# Editing a helical minibinder against a bacterial protease

The target was a bacterial protease, or possibly one domain of it: MSNPREALFIVSDLGVERDELLVPTERLAAAGIGVTVASPSGGKIQTYLNDTDRDVVERADAALDNLTLADFDVLVIPGGTLNVDQLRCNRHAVEAVKAFVAASKPIASMCHGPWVLVEANVLPGKTLTSYHTVRTDLINAGGDWIDEPVVVSSTNGWTLITSRQPTDLDAFTAAIIDHLGH

The starting binder had 67 residues: MAMTPKELRRYLKNEYRIRLAELRERYAAIGIPDDDFYRELRSDAPAYAEMRRLQRMIDAVDAELRR

Predicted complex (target, then binder):
Amino acid sequence: MSNPREALFIVSDLGVERDELLVPTERLAAAGIGVTVASPSGGKIQTYLNDTDRDVVERADAALDNLTLADFDVLVIPGGTLNVDQLRCNRHAVEAVKAFVAASKPIASMCHGPWVLVEANVLPGKTLTSYHTVRTDLINAGGDWIDEPVVVSSTNGWTLITSRQPTDLDAFTAAIIDHLGH
Amino acid sequence: MAMTPKELRRYLKNEYRIRLAELRERYAAIGIPDDDFYRELRSDAPAYAEMRRLQRMIDAVDAELRR
């Protein structure tokens, strides 16, 4: 009946937390949501476990500088400290956040992922969570941080879905799927 | 009507993710930890033969797209 929803994941080429990329991409696809993973190179993505150990290598579907953002219904920003530390400085990643907010389209992010939202300056008035170590950064950027497995905030005309860490992945993915009507 | 290479890549990648989700669920139900699951996914284990075939098809399309 309705057109299939499309999810855009944005990550760096190195450092994404393995399960924060692979689990949501798998679960969204299984729910009938199209998935595109974009990175700066558009090539290999080296995943990490617990910010210390390299793990499986994934392959991007697209390069960050070669996207048609209008094609996507949700933006997903997985964590991993090294991943997001680099991604927050990528102008295409920050512009994707701004474009989704301007279009009133949902953004989902977990762990350190909200650092990109800090760079985009879209957090004033939003309630959210994250990995606990970035709490102060988010508060200083105007967010209202709370400690919950998943937080959904629809203030300011756009929806933000956030979670803290891999143990929250069930709640995180369910909230995304529910929001898209799947 | 015939798929373009880009459309075929997208289709195969979605099928890969769907099949991977199904396999993960089955292994989780019998108590296989996720770390062991991903390690075995890259092995020659017969249980993963379909995943290897899908990956080879994706790799072939990726090679065609790079030409």

The site combined a target helix, running from about Arg18 to Ala30, with neighbouring strands and loops carrying Glu6, Val35, Glu58, Arg59 and Asp61. The binder laid its first helix across this surface, with further contacts from a loop and its second and third helices. All the complexes described here were modelled, and every binding outcome is a prediction rather than a measurement.

## 1. Arg10 to Lys

Arg10, in the binder's first helix, formed a salt bridge with target Glu6 and a hydrogen bond to target Thr36. Introduced into the binder, Arg10 to Lys improved the predicted affinity, and this design became the parent for further editing.

Lysine kept the salt bridge without the hydrogen bond. Elsewhere, binder Arg24 settled against target Val23 and Glu26, while binder Asp35 and Tyr38 lost polar contacts. The shorter side chain may have let the helix seat better.

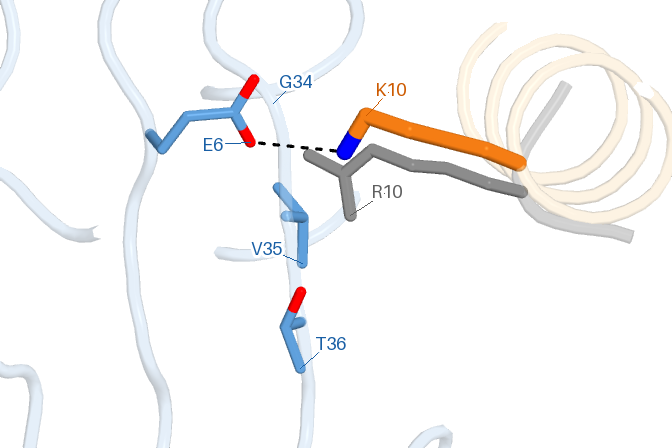
Arg10 to Lys, with the old side chain in gray, the new one in orange, and target Glu6, Gly34, Val35 and Thr36 in blue. Dashes in these pictures mark polar contacts in a single prediction; the description keeps to bonds found in a majority of the models.

## 2. Lys13 to Arg

One turn along, binder Lys13 paired with target Glu58. What Lys13 to Arg produced was essentially unaltered predicted binding, so the parent stayed.

Arginine kept that pairing and also reached target Asp61 and the backbone of Arg59. However, binder Arg24 lost its new packing as Asp35 and Tyr38 recovered their polar contacts, so gains and losses may have cancelled.

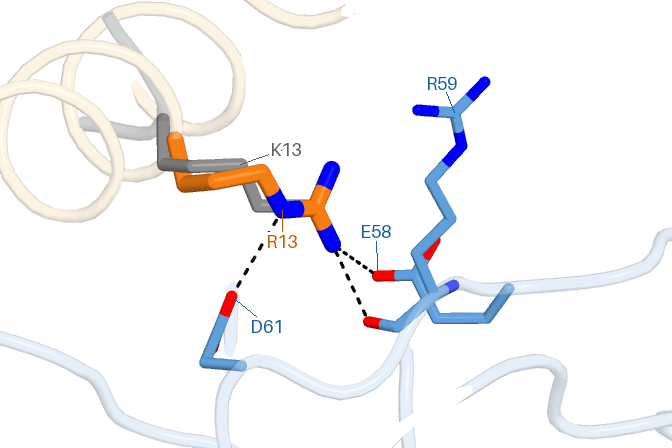
Lys13 to Arg beside target Glu58, Arg59 and Asp61.

## 3. Ile58 to Asp

Ile58, in the binder's third helix, had no lasting contact with the target. The Ile58 to Asp variant showed greatly reduced predicted binding and was dropped.

It could not be placed reliably on the target. Isoleucine may help hold the binder's helices together, a job for which a charged carboxylate is poorly suited.

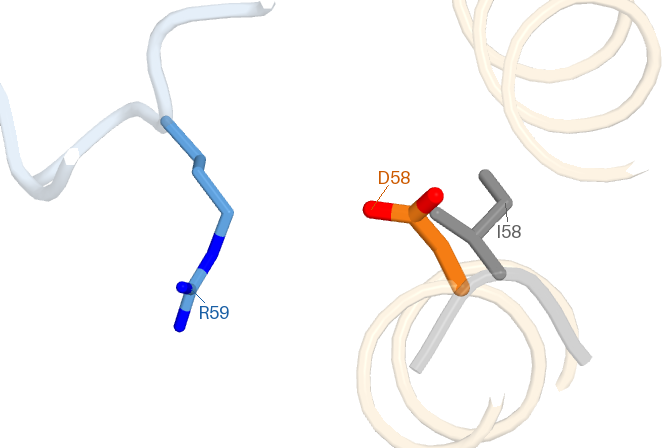
Ile58 to Asp, shown with target Arg59.

## 4. Asp59 to His

The adjacent binder residue, Asp59, also lacked a consistent partner on the target. Asp59 to His gave a severely compromised predicted affinity and was not kept.

No dependable binding geometry emerged, so contacts cannot explain the result. One possibility is that negative charge here complements the nearby target Arg59 even without a persistent salt bridge.

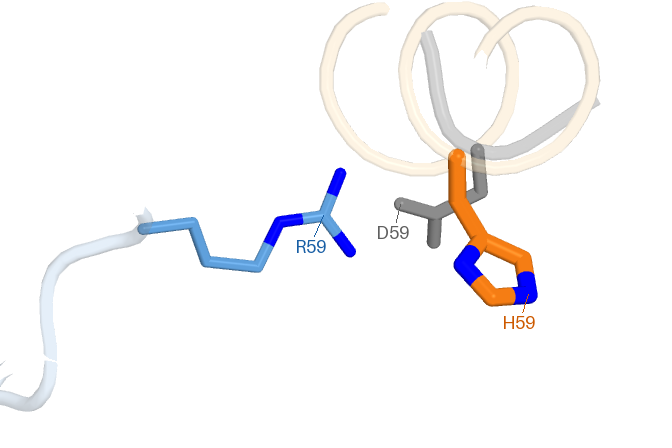
Asp59 to His, laid onto the parent's pose, with target Arg59.

## 5. Leu20 to Tyr

Leu20, in the binder's first helix, rested against target Glu26. Leu20 to Tyr produced much the same computed binding, and the parent retained leucine.

Tyrosine lay against the same glutamate, while binder Arg24 lost its packing there. The position seemed to have room for a ring but little use for it.

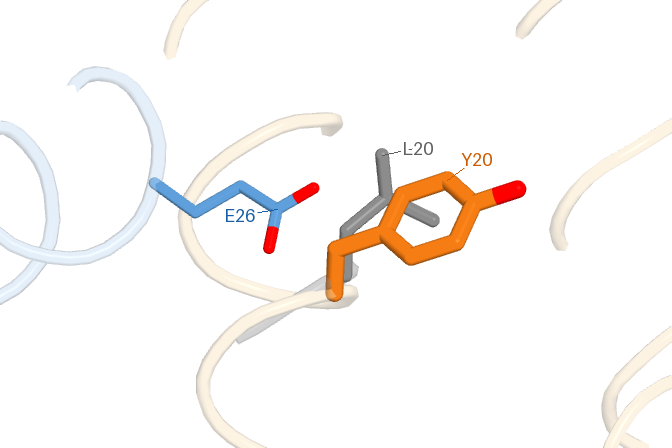
Leu20 to Tyr next to target Glu26.

## 6. Ala28 to Arg

Ala28, near the end of the binder's first helix, made no sustained target contact. The Ala28 to Arg variant showed greatly improved predicted binding and became the parent.

The long side chain formed a salt bridge with target Asp170, and binder Arg17 gained one with target Glu58. Extending the interface apparently outweighed the cost of approaching the positive charge of target Arg27.

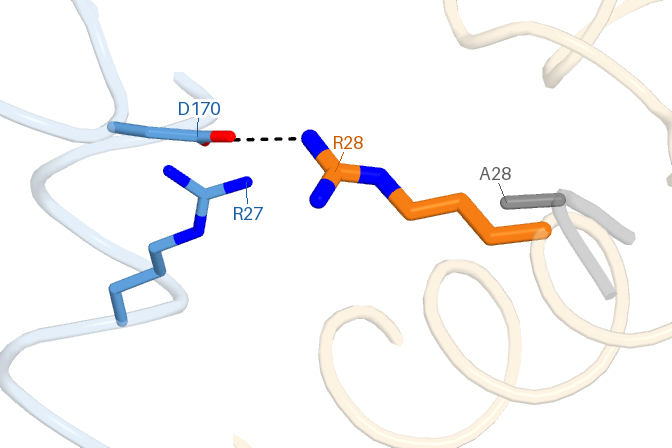
Ala28 to Arg with target Arg27 and Asp170.

## 7. Arg9 to Tyr and Tyr38 to Arg

Binder Arg9 paired with target Asp61 and hydrogen-bonded to the backbone of Ala60. Tyr38, in the binder's second helix, lay against target Arg18, Leu22 and Val56. Introduced together, Arg9 to Tyr and Tyr38 to Arg gave a far lower predicted affinity, and both were discarded.

The binder's placement became uncertain. Tyrosine cannot supply a salt bridge, and arginine at position 38 would bring charge to a partly hydrophobic patch beside another arginine. Either edit, or both, could have been responsible.

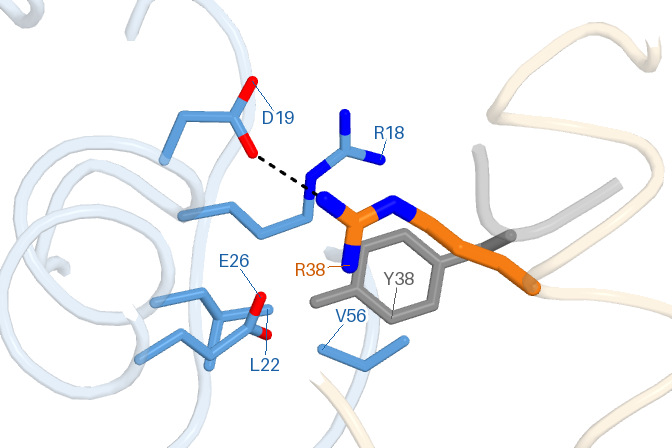
Tyr38 to Arg among target Arg18, Asp19, Leu22, Glu26 and Val56.

## 8. Arg17 to Glu and Arg28 to Glu

Binder Arg17 touched target Thr25, Ala29 and Val35, hydrogen-bonded to the Val35 backbone, and paired with Glu58 and Asp61. Binder Arg28 bridged to target Asp170, near Arg27. What Arg17 to Glu and Arg28 to Glu produced was much weaker predicted binding, leaving the parent in place.

No trustworthy complex was obtained. Both reversals would set acid against acid, making repulsion a likely cause, although their effects were not separated.

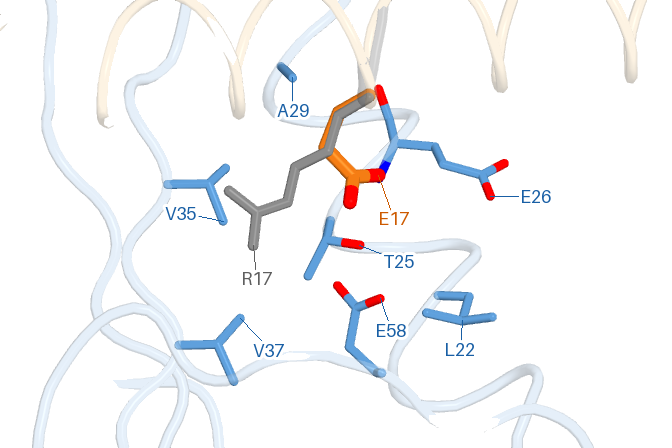
Arg17 to Glu, laid onto the parent's pose, with target Thr25, Ala29, Val35 and Glu58.

## 9. Arg17 to Ile and Asp34 to His

Binder Arg17 held the same network, while Asp34, in a binder loop, only grazed target Arg18 and Asp19. The variant with Arg17 to Ile and Asp34 to His showed sharply reduced predicted binding and was set aside.

Its position on the target was again unresolved. Isoleucine offers hydrophobic surface but lacks arginine's reach, charge and side-chain hydrogen bonding. Both replacements of Arg17 thus suggested that it mattered, though each came with a second edit.

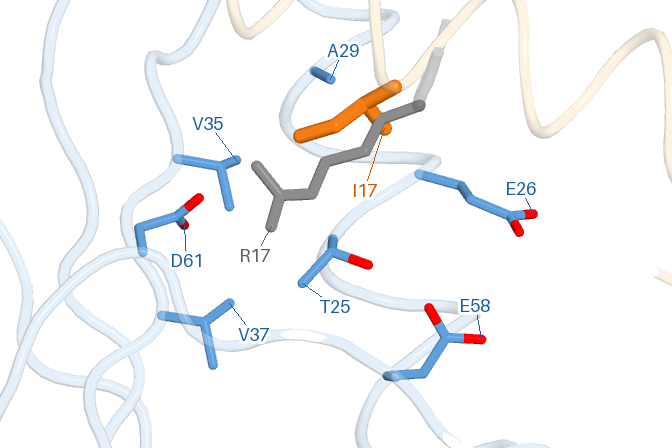
Arg17 to Ile with target Thr25, Ala29, Val35, Glu58 and Asp61.

## 10. Lys10 to Arg and Lys13 to Arg

Binder Lys10 and Lys13 paired with target Glu6 and Glu58, respectively. Together, Lys10 to Arg and Lys13 to Arg gave a heavily compromised computed affinity, and the parent kept both lysines.

The arginines preserved those bridges, with Arg10 adding target Thr36 and Arg13 adding target Asp61 and the Arg59 backbone. Farther along, binder Arg24 lost target Val23, and binder Arg28 lost target Asp170. Extra bulk at one end may have loosened the helix's other end, consistent with the earlier preference for Lys10.

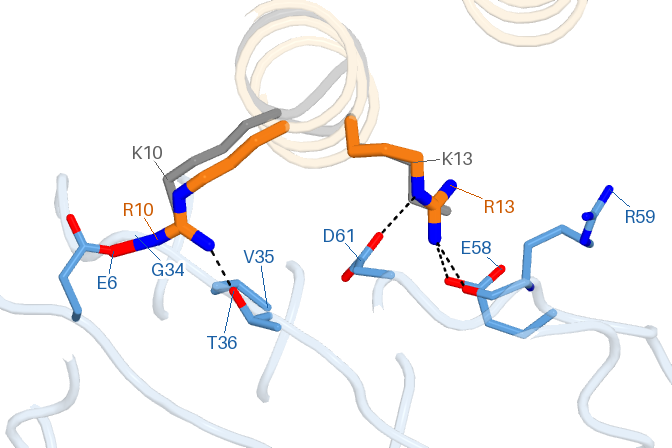
Lys10 to Arg and Lys13 to Arg with target Glu6, Thr36, Glu58, Arg59 and Asp61.

## 11. Asp59 to Ala

Binder Asp59 still had no regular target contact in this parent. Asp59 to Ala produced weaker predicted binding and was not carried forward.

Alanine found no partner either. Binder Lys13 and Arg17 both lost target Glu58, with Lys13 turning to target Asp61 and the Arg59 backbone. Since both alanine and histidine fared poorly, loss of the negative charge seemed a likelier cause than side-chain size.

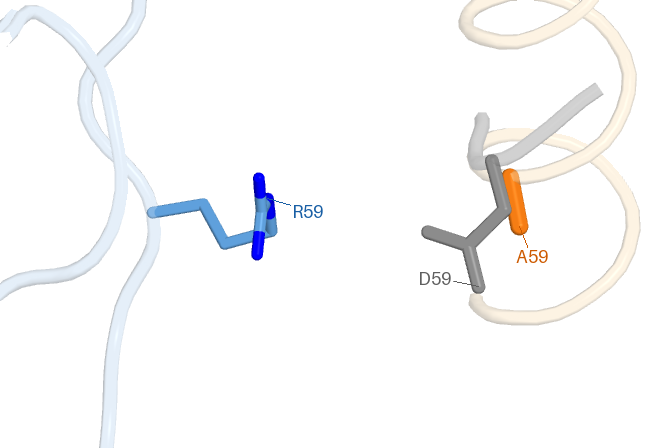
Asp59 to Ala, shown with target Arg59.

## 12. Asn14 to Met

Asn14, in the binder's first helix, only brushed target Ala29 and Ile33. The Asn14 to Met variant showed improved predicted binding and became the parent.

Methionine nestled against target Ala29 and Gly34, while binder Arg17 gave up its contact with Ala29. A flexible, nonpolar chain probably covered these small residues better than a short, polar amide could.

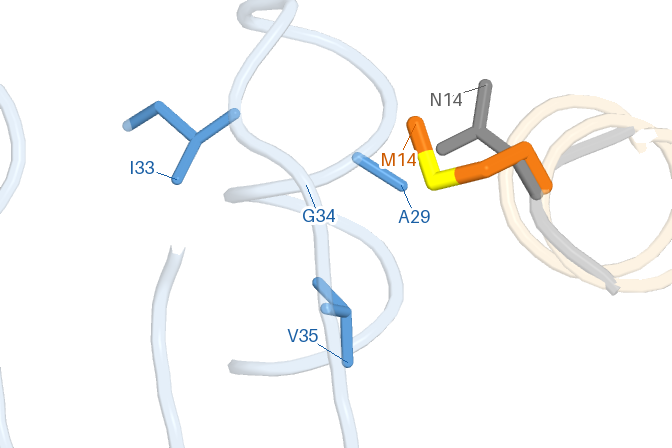
Asn14 to Met with target Ala29, Ile33, Gly34 and Val35.

## 13. Arg24 to Val

Arg24, in the binder's first helix, leaned on target Val23 and formed a salt bridge with Glu26. Introduced into the binder, Arg24 to Val gave a far poorer predicted affinity and was rejected.

The modelled arrangement was too uncertain to read contacts from. Valine is short, uncharged and less favourable in a helix, so it probably sacrificed the bridge without replacing the packing.

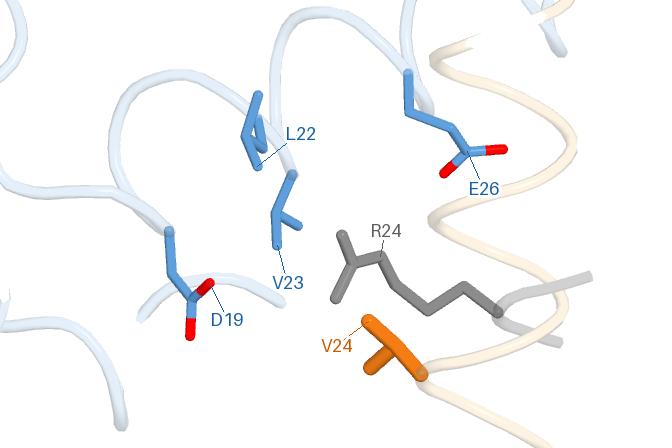
Arg24 to Val with target Asp19, Leu22, Val23 and Glu26.

## 14. Lys13 to Arg and Tyr38 to Phe

Binder Lys13 paired with target Glu58, and binder Tyr38 covered target Arg18, Leu22 and Val56. What Lys13 to Arg and Tyr38 to Phe produced was tighter predicted binding, and both entered the parent.

Arg13 again added target Asp61 and the Arg59 backbone, Phe38 preserved the ring's contacts, and binder Lys10 gained a hydrogen bond to the target Val35 backbone. Shedding a hydroxyl may have made the ring easier to bury. However, Phe38 was never tried alone, and Arg13 had been neutral on a different parent, so the credit belongs to the pair.

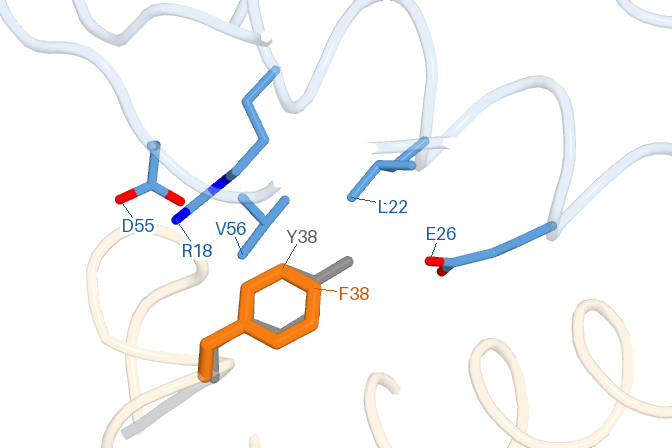
Tyr38 to Phe with target Arg18, Leu22, Glu26, Asp55 and Val56.

## 15. Gln55 to Arg

Gln55, in the binder's third helix, lay against target Arg59. The Gln55 to Arg variant showed greatly reduced predicted binding and was not retained.

The new arginine made no stable target contact, plausibly because target Arg59 repelled it. Binder Lys10, Arg24 and Glu25 also lost contacts, which gains at Arg17 and Asp35 apparently did not offset.

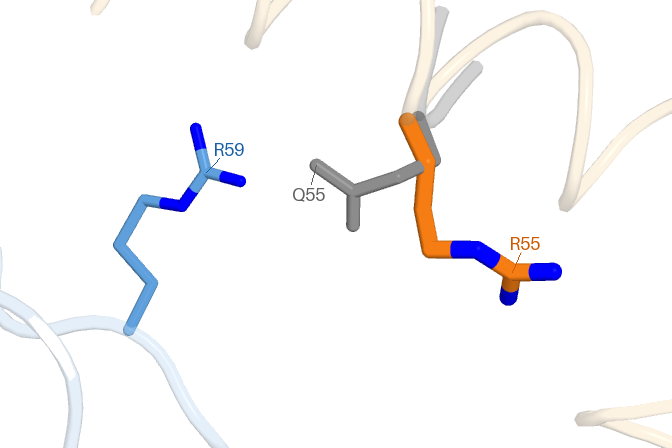
Gln55 to Arg, shown with target Arg59.

## What the predictions favour at this site

The best design overall was design 14, with far stronger predicted binding than the start. It carried Arg10 to Lys, Lys13 to Arg, Asn14 to Met, Ala28 to Arg and Tyr38 to Phe.

Its sequence was: MAMTPKELRKYLRMEYRIRLAELRERYRAIGIPDDDFFRELRSDAPAYAEMRRLQRMIDAVDAELRR

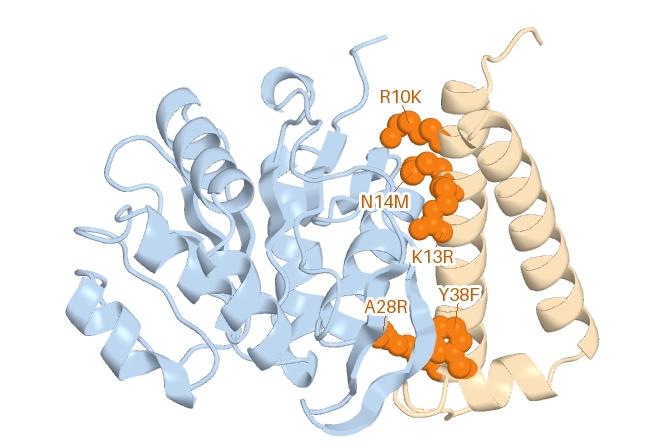
The final complex, with the target in pale blue, the binder in pale orange, and side chains that differ from the start as orange spheres.

The predictions favour a first helix with long, positive side chains matched to the target's acids: binder Arg9 to Asp61, Lys10 to Glu6, Arg13 and Arg17 to Glu58 and Asp61, Arg24 to Glu26, and Arg28 to Asp170. They also favour nonpolar cover, with binder Met14 over target Ala29, Gly34 and Val35, and an aromatic ring at position 38 against target Arg18, Leu22 and Val56. Binder position 20 accepted leucine or tyrosine.

Around target Arg59, the preference shifts to neutral or acidic side chains. In the final model, binder Gln55 rested against it while binder Asp59 and Asp62 formed salt bridges with it.

The predictions argue against adding positive charge there, removing the binder's acid at position 59, putting an acid in place of Ile58, or stripping charge from the first helix's interface arginines. They also disfavour arginine at both positions 10 and 13, where extra local contacts came with losses at the far end of the helix.